Target, a restriction endonuclease fold toxin-2 domain-containing protein from Streptomyces (possibly a single domain of it): MSDLLDAKFIGNPDRSPFISGSKIPDFIRSKITAKLDDEFGRYAAVINDPSNPLTGLRVITNHSGAVPYFQGLMQQHGIPGSVVVR

Starting design, a 93-residue minibinder: MAKKAKGKGKYSRKFSFKKKGKKKRRTIRAYIPKANYKQKILNVIDKIEDILEIDGDVEEVTVEVYAETEEEAKEHSELLADAAEELANMYEQ

Here is the predicted structure of the unmutated complex.
């Protein structure tokens, strides 16, 4: 049993859709986070399928400001695992 | 056929981003007028995503943004560049 790994690196924190209060306009933020929500829904389906040898998701990011967003997304989808800053 | 240059978009900015691919290159050209700019920006984001999702041979995408003012061309291109980088990261494995 192992974790699924997903790297989510932030290029520009000032305009990142994954950082609360960043300068990215709401209509762009919503477009990108909707795609992320769909992706995490698929992660949940795969990880929580008992036929798969997976224990959870590990999201690896380069910016601590994005941790609350990814943690919240995992909680919303019932995904076990962790968010790691590297 | 310079259809993307029609209207009042005499100012332009461009940026490029890379993805895993096989030497294929694509260019997206978009006129973003002051009116309806939000939908035009979202349309560009959709085109970027289509390339990232479907065209695995493409290794470089150039986006050329036309606008009514220099400040709009700069602002829209910078927002799209940031969005493109985040989108490319989401499709990298």

The site on the target has a helical part, with hydrophobic Phe27, Ile28, Ile32 and Leu36 alongside charged Lys31, Lys35 and Glu39. Beside it lie strand residues Ala7 and Lys8 and loop residues Phe9, Gly11, Asn12, Arg15, Pro17, Phe18 and Pro25. The binder's helix 1 rests against the helical part, while its helix 2 mainly follows the loops.

All structures and binding outcomes here are predictions from modeling, not measurements. Substitutions are always in the binder, and each mutant is made from and compared with the running best, initially the starting design.

## Mutant 1

Once L42K/E49Q/A83K is introduced, the predicted interaction weakens sharply. In the starting design, binder Leu42 lies against target Phe27 and Lys31, Glu49 forms a salt bridge with target Lys35, and Ala83 grazes target Ile28 and Ile32. The mutant cannot be placed reliably. Adding positive charge near lysines and hydrophobic side chains is a plausible cause, but no substitution is isolated.

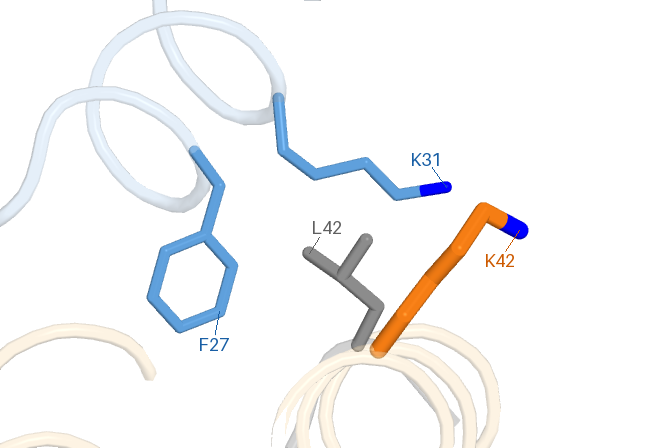
L42K near target Phe27 and Lys31, with the mutant laid onto the earlier pose; the old side chain is gray, the new one orange and the target's residues blue. Throughout, dashed lines are the polar contacts of just the one model drawn; the text counts only contacts that most of the models share.

## Mutant 2

Predicted affinity following K38Y/L79H/E86M turns out lower. Binder Tyr38 keeps the contact with target Phe27, and His79 hydrogen-bonds to target Arg15 where leucine packed. Met86 trades a hydrogen bond to the target's Gly11 backbone for contact with Phe18, Ile32, Lys35 and Leu36. The binder also shifts, and its Ile45 leaves target Ile28 and Lys31, which may outweigh the new packing.

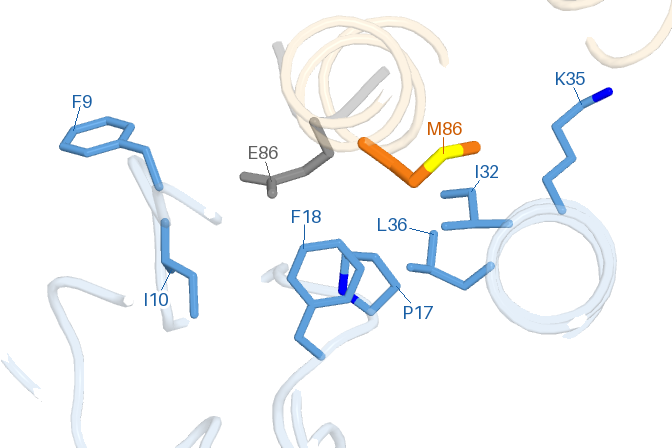
E86M with target Phe9, Pro17, Phe18, Ile32, Lys35 and Leu36.

## Mutant 3

With L42F, the computed affinity falls. The binder's new ring meets the same target residues as leucine, Phe27 and Lys31. Elsewhere, binder Asp46 gains a salt bridge to target Lys35 and Met90 reaches target Phe18, while Asp82 stops packing against target Asn12. These contacts do not clearly explain the decline.

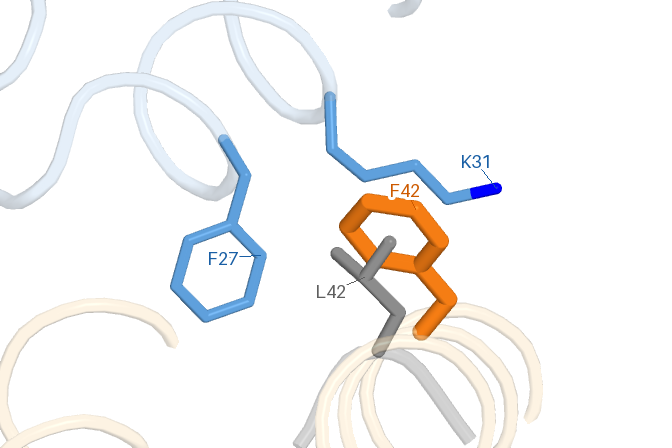
L42F beside target Phe27 and Lys31.

## Mutant 4

For E78L/L79K/E85D, modeled binding worsens greatly, and no dependable pose emerges. Binder Glu78 had paired with target Arg15, Leu79 had nestled against target Arg15, Pro25 and Ile28, and Glu85 had only brushed target Gly11. Removing an acid and placing lysine beside that arginine probably suits it poorly, though the individual effects are unknown.

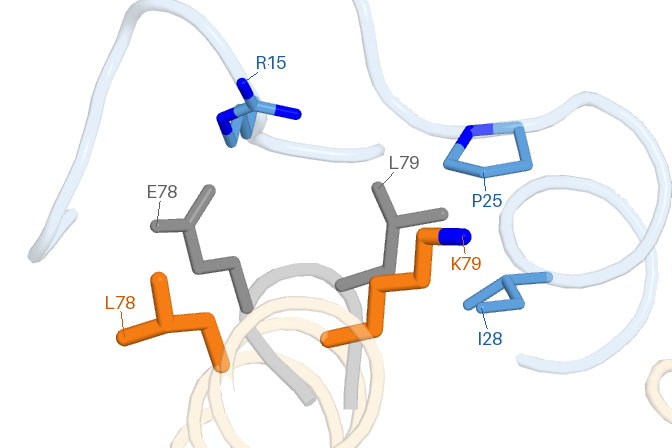
L79K and E78L with target Arg15, Pro25 and Ile28.

## Mutant 5

Set against the running best, E86D outperforms it in predicted binding. Binder Asp86 keeps the hydrogen bond to the target's Gly11 backbone but drops glutamate's contact with target Pro17. The shorter side chain may hold that bond with less flexibility to lose, although the contacts alone do not account for the gain. E86D is carried forward.

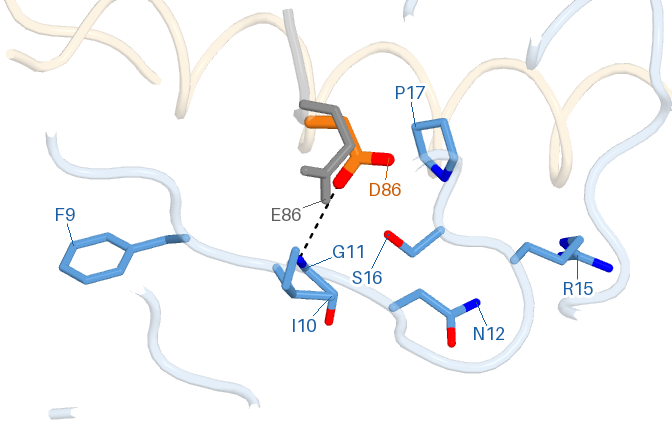
E86D beside the target segment that includes Gly11, Asn12, Arg15 and Pro17.

## Mutant 6

Next comes D86G, which is predicted to hurt binding. Binder position 86 loses its hydrogen bond to target Gly11 and only skims target Phe18, Ile32 and Leu36. Binder Glu85 takes over the bond, and Ala83 and Leu87 settle against target Ile32, without making up the difference. Glycine may also loosen helix 2.

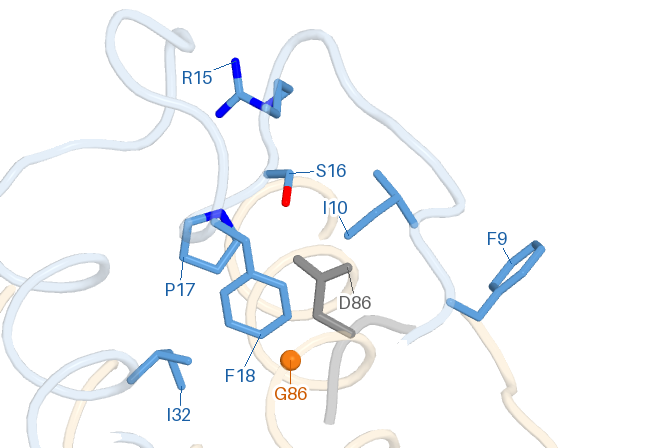
D86G with target residues including Phe9, Pro17, Phe18 and Ile32.

## Mutant 7

Once I45V is introduced, the modeled interaction becomes much weaker. Binder Ile45 spans target Ile28 and Lys31, whereas valine reaches only Lys31. Salt bridges also vanish, from binder Glu49 to target Lys35 and from binder Glu78 and Asp82 to target Arg15. Despite some new contacts along helix 2, losing one methylene group appears to unsettle the wider interface.

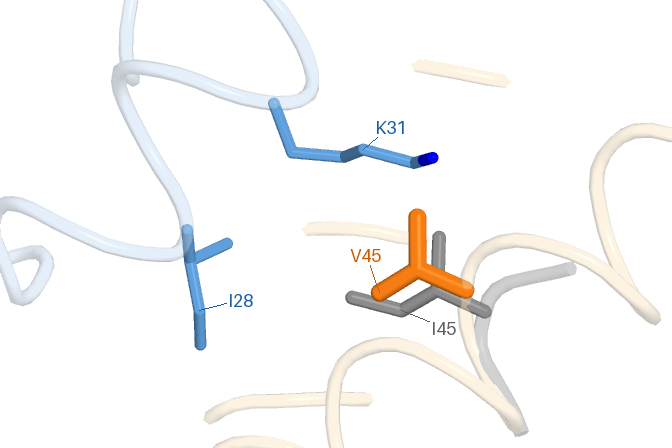
I45V beside target Ile28 and Lys31.

## Mutant 8

Expected affinity following I45K/E49R/M90F turns out far lower. Binder Lys45 gives up target Ile28 and Lys31, Arg49 puts positive charge next to target Lys35, and Phe90 finds no lasting partner where methionine met target Leu36. The binder moves, pulling its Ile41 off target Phe27 and Ile28. Lost packing and repulsion could both contribute.

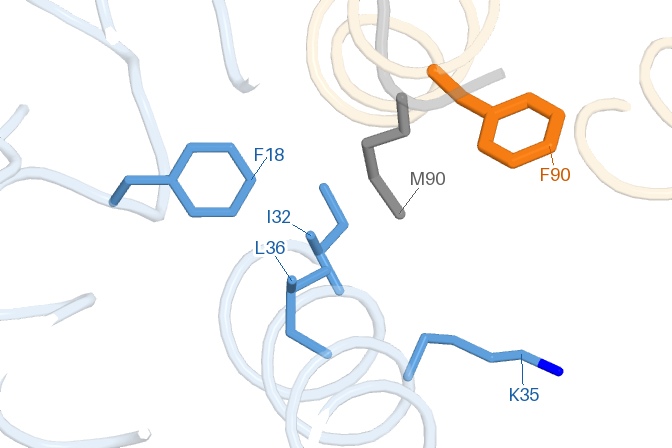
M90F with target Phe18, Ile32, Lys35 and Leu36.

## Mutant 9

With E49L, predicted affinity drops. Binder Glu49 both lay along target Lys35 and paired with its charge, while leucine hardly reaches it. Binder Glu53 picks up a salt bridge to that lysine, but this is apparently no full replacement for an acid at position 49.

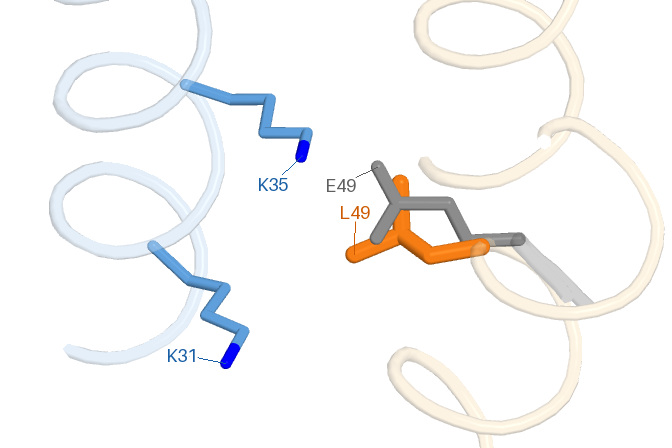
E49L near target Lys31 and Lys35.

## Mutant 10

In the case of I41S/L42D/A83L, computed binding deteriorates severely, leaving no trustworthy pose. Binder Ile41 and Leu42 had together covered target Phe27, with Ile41 also meeting target Ile28. Small polar replacements probably leave that greasy surface poorly covered, and leucine at binder position 83 may crowd target Ile28 and Ile32. These explanations cannot be separated.

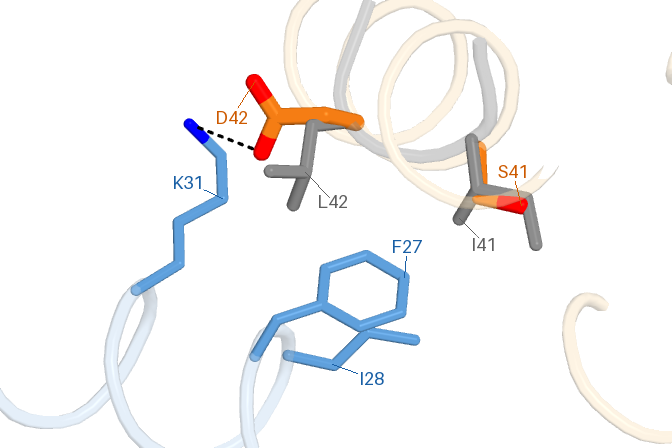
L42D and I41S with target Phe27, Ile28 and Lys31.

## Mutant 11

Compared with the running best, D46N/E78D/N89Q comes out ahead in predicted binding. Binder Asn46 hydrogen-bonds to target Lys31 in place of a salt bridge, and Asp78 retains only slight contact with target Arg15. The longer Gln89 keeps the hydrogen bond to the target's Phe9 backbone and now also rests against that residue.

Meanwhile, binder Glu49 switches its salt bridge from target Lys35 to Lys31, Tyr91 hydrogen-bonds to target Lys35, and Met90 reaches target Phe18. The gain may come from this rearrangement or the added packing, and no single substitution can be credited. All three are carried forward.

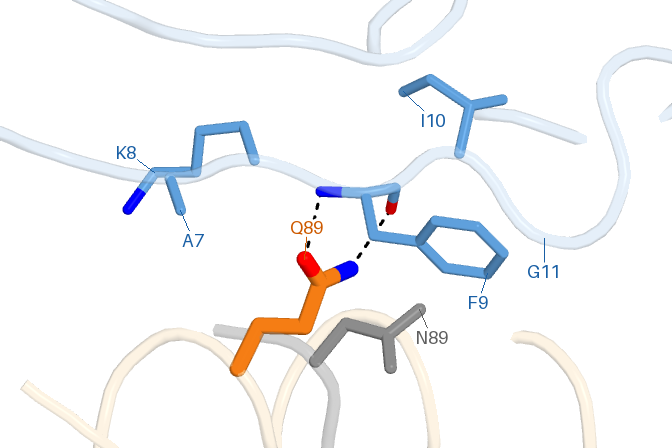
N89Q beside target Ala7, Lys8, Phe9, Ile10 and Gly11.

## Mutant 12

The reversal D78E neither helps nor hurts predicted binding appreciably. Either acid at this binder position only grazes target Arg15. This suggests that the previous gain owes little to position 78, and the running best keeps Asp78.

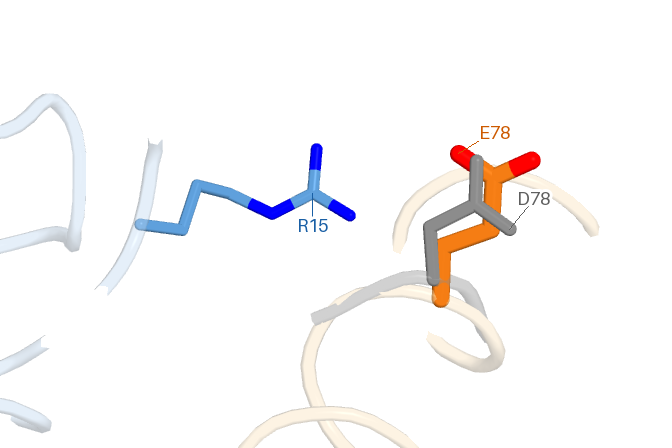
D78E near target Arg15.

## Mutant 13

Once I45S is introduced, the computed interaction weakens. Binder Ser45 hydrogen-bonds to target Lys31 but, like valine, misses target Ile28, which binder Ile41 now loses too. The new bond might explain why the decline is milder than with valine, though the parent designs differ. Both results point to a need for isoleucine's hydrophobic reach.

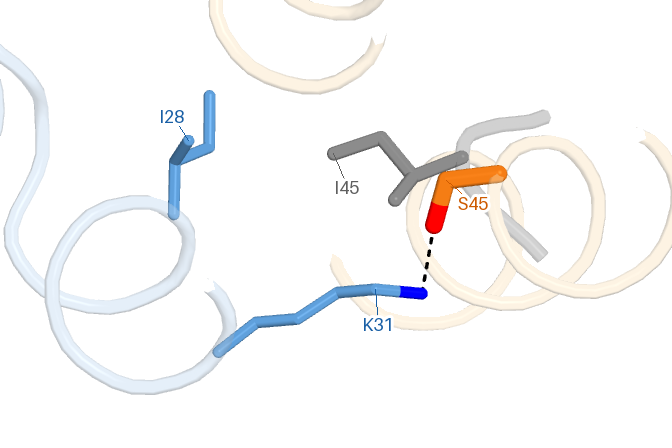
I45S with target Ile28 and Lys31.

## Mutant 14

Modeled affinity following Q93R is essentially unchanged. Neither side chain at the binder's final position makes lasting contact with the target, which probably explains the tolerance. Binder Leu79 loses contact with target Arg15 at no evident cost. The substitution is not kept.

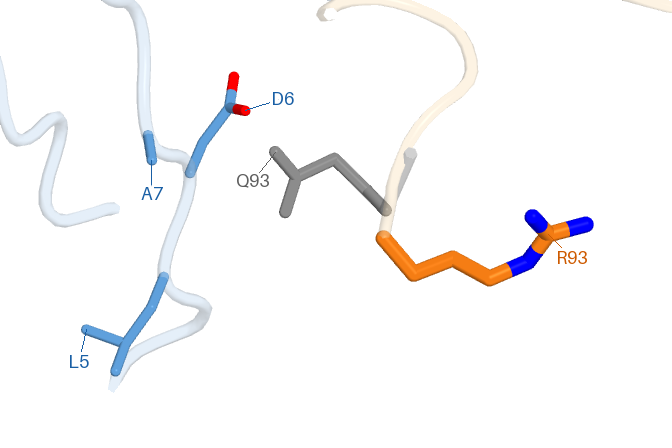
Q93R with target Leu5, Asp6 and Ala7.

## Mutant 15

With I45V/D82S/A83V, expected affinity falls steeply. Binder Val45 again misses target Ile28, although Val83 now meets it. Ser82 gives up aspartate's hydrogen bond to target Asn12 and salt bridge to target Arg15, and binder Gln89 loses its bond to target Phe9. Since I45V alone was very costly earlier, this mutant cannot establish the value of Asp82.

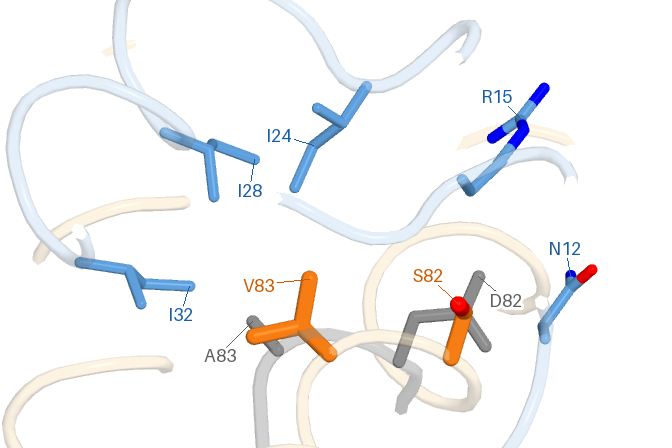
D82S and A83V with target Asn12, Arg15, Ile24, Ile28 and Ile32.

## Mutant 16

As for E49K, predicted binding worsens drastically, and the complex has no reliable arrangement. Binder Glu49 had paired with target Lys31 while lying against Lys35. Reversing its charge most likely turns attraction into repulsion from both lysines.

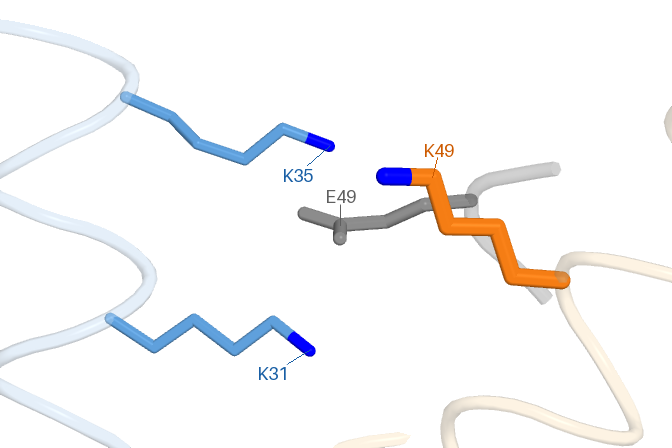
E49K near target Lys31 and Lys35.

## Mutant 17

Against the running best, L42G/L79P/Q89Y falls far short in modeled binding, with no credible pose. It removes the binder leucines that covered target Phe27 and Lys31 and target Pro25 and Ile28, along with the glutamine bonded to target Phe9. Glycine and proline also tend to destabilize helices, so the binder's own fold may suffer.

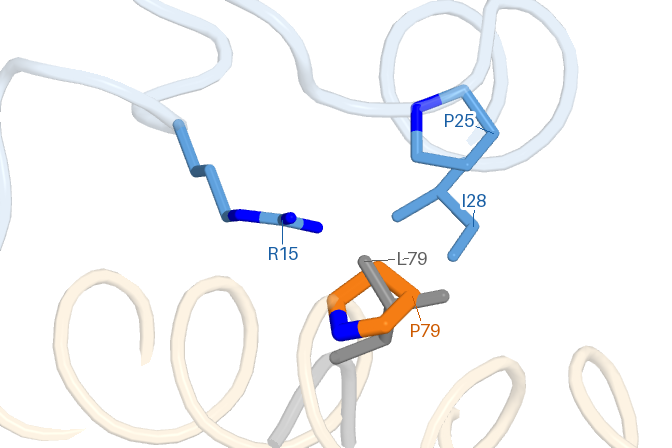
L79P with target Arg15, Pro25 and Ile28.

## Mutant 18

The substitution E49W is predicted to hurt binding badly. Binder Trp49 lies against target Ile32 and Lys35 but cannot form the salt bridge to Lys31. The pose shifts, separating binder Ile45 from target Lys31 and binder Leu79 from target Arg15 and Ile28. As with leucine, hydrophobic character seems no substitute for negative charge here, and the bulk may add to the cost.

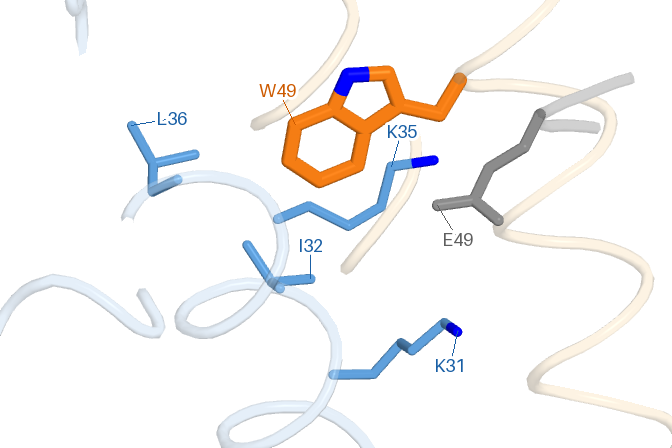
E49W with target Lys31, Ile32, Lys35 and Leu36.

## Mutant 19

Once M90D is introduced, the predicted interaction weakens greatly. Binder Met90 had packed against target Phe18, Lys35 and Leu36. Aspartate gains a salt bridge to Lys35 but sits near the like charge of target Glu39, and binder Ile41 and Ile45 both lose target Ile28. The new ion pair apparently cannot repay the lost packing and nearby repulsion.

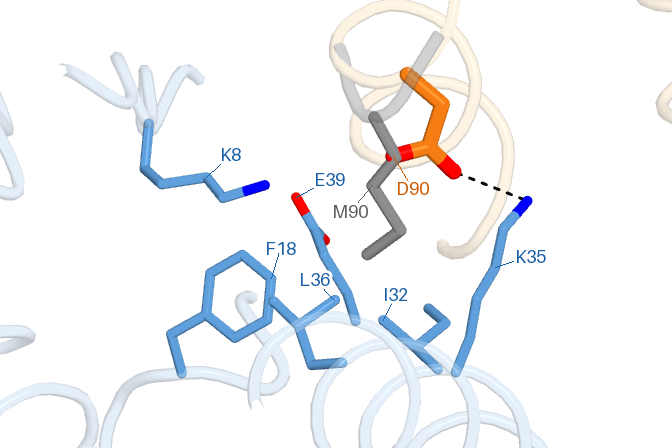
M90D with target Lys8, Phe18, Ile32, Lys35, Leu36 and Glu39.

## What the target wants

The best design overall is mutant 11, which carries D46N/E78D/E86D/N89Q relative to the start. It is predicted to bind far better than the starting design, and its interface is modeled with confidence.

Final sequence: MAKKAKGKGKYSRKFSFKKKGKKKRRTIRAYIPKANYKQKILNVINKIEDILEIDGDVEEVTVEVYAETEEEAKEHSDLLADAAEDLAQMYEQ

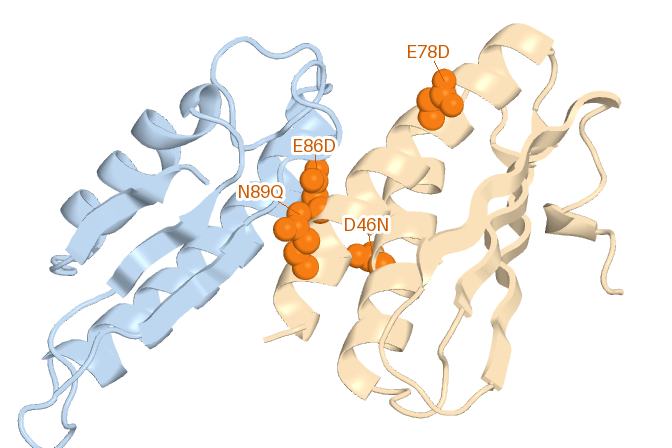
The final complex, with the target pale blue, the binder pale orange and the side chains that differ from the start as orange spheres.

On helix 1, the predictions favor hydrophobic cover for target Phe27, Ile28 and the stem of Lys31. Binder Ile41, Leu42 and Ile45 supply it, with Tyr37 and Lys38 also against Phe27. Fit matters, since valine and serine at 45 and phenylalanine at 42 each fare worse alone. Binder position 49 is best kept acidic, facing target Lys31 and Lys35, while neutral Asn46 can serve as a hydrogen-bond partner for Lys31.

On helix 2, the predictions favor the short acid Asp86, which lies against target Pro17 in the final model, and hydrophobic Met90 against target Phe18 and Leu36. The best design also has Leu79 on target Pro25 and Ile28, Asp82 engaging target Asn12 and Arg15, Gln89 bonded to the target's Phe9 backbone, and Tyr91 bonded to target Lys35, though none of these is tested alone. Binder positions 78 and 93 tolerate the single changes tried.

The predictions argue against positive or hydrophobic side chains at binder position 49, smaller ones at 45, glycine at 86 and aspartate at 90. A new salt bridge or hydrogen bond is, in these models, a poor trade for hydrophobic packing at 45 or 90.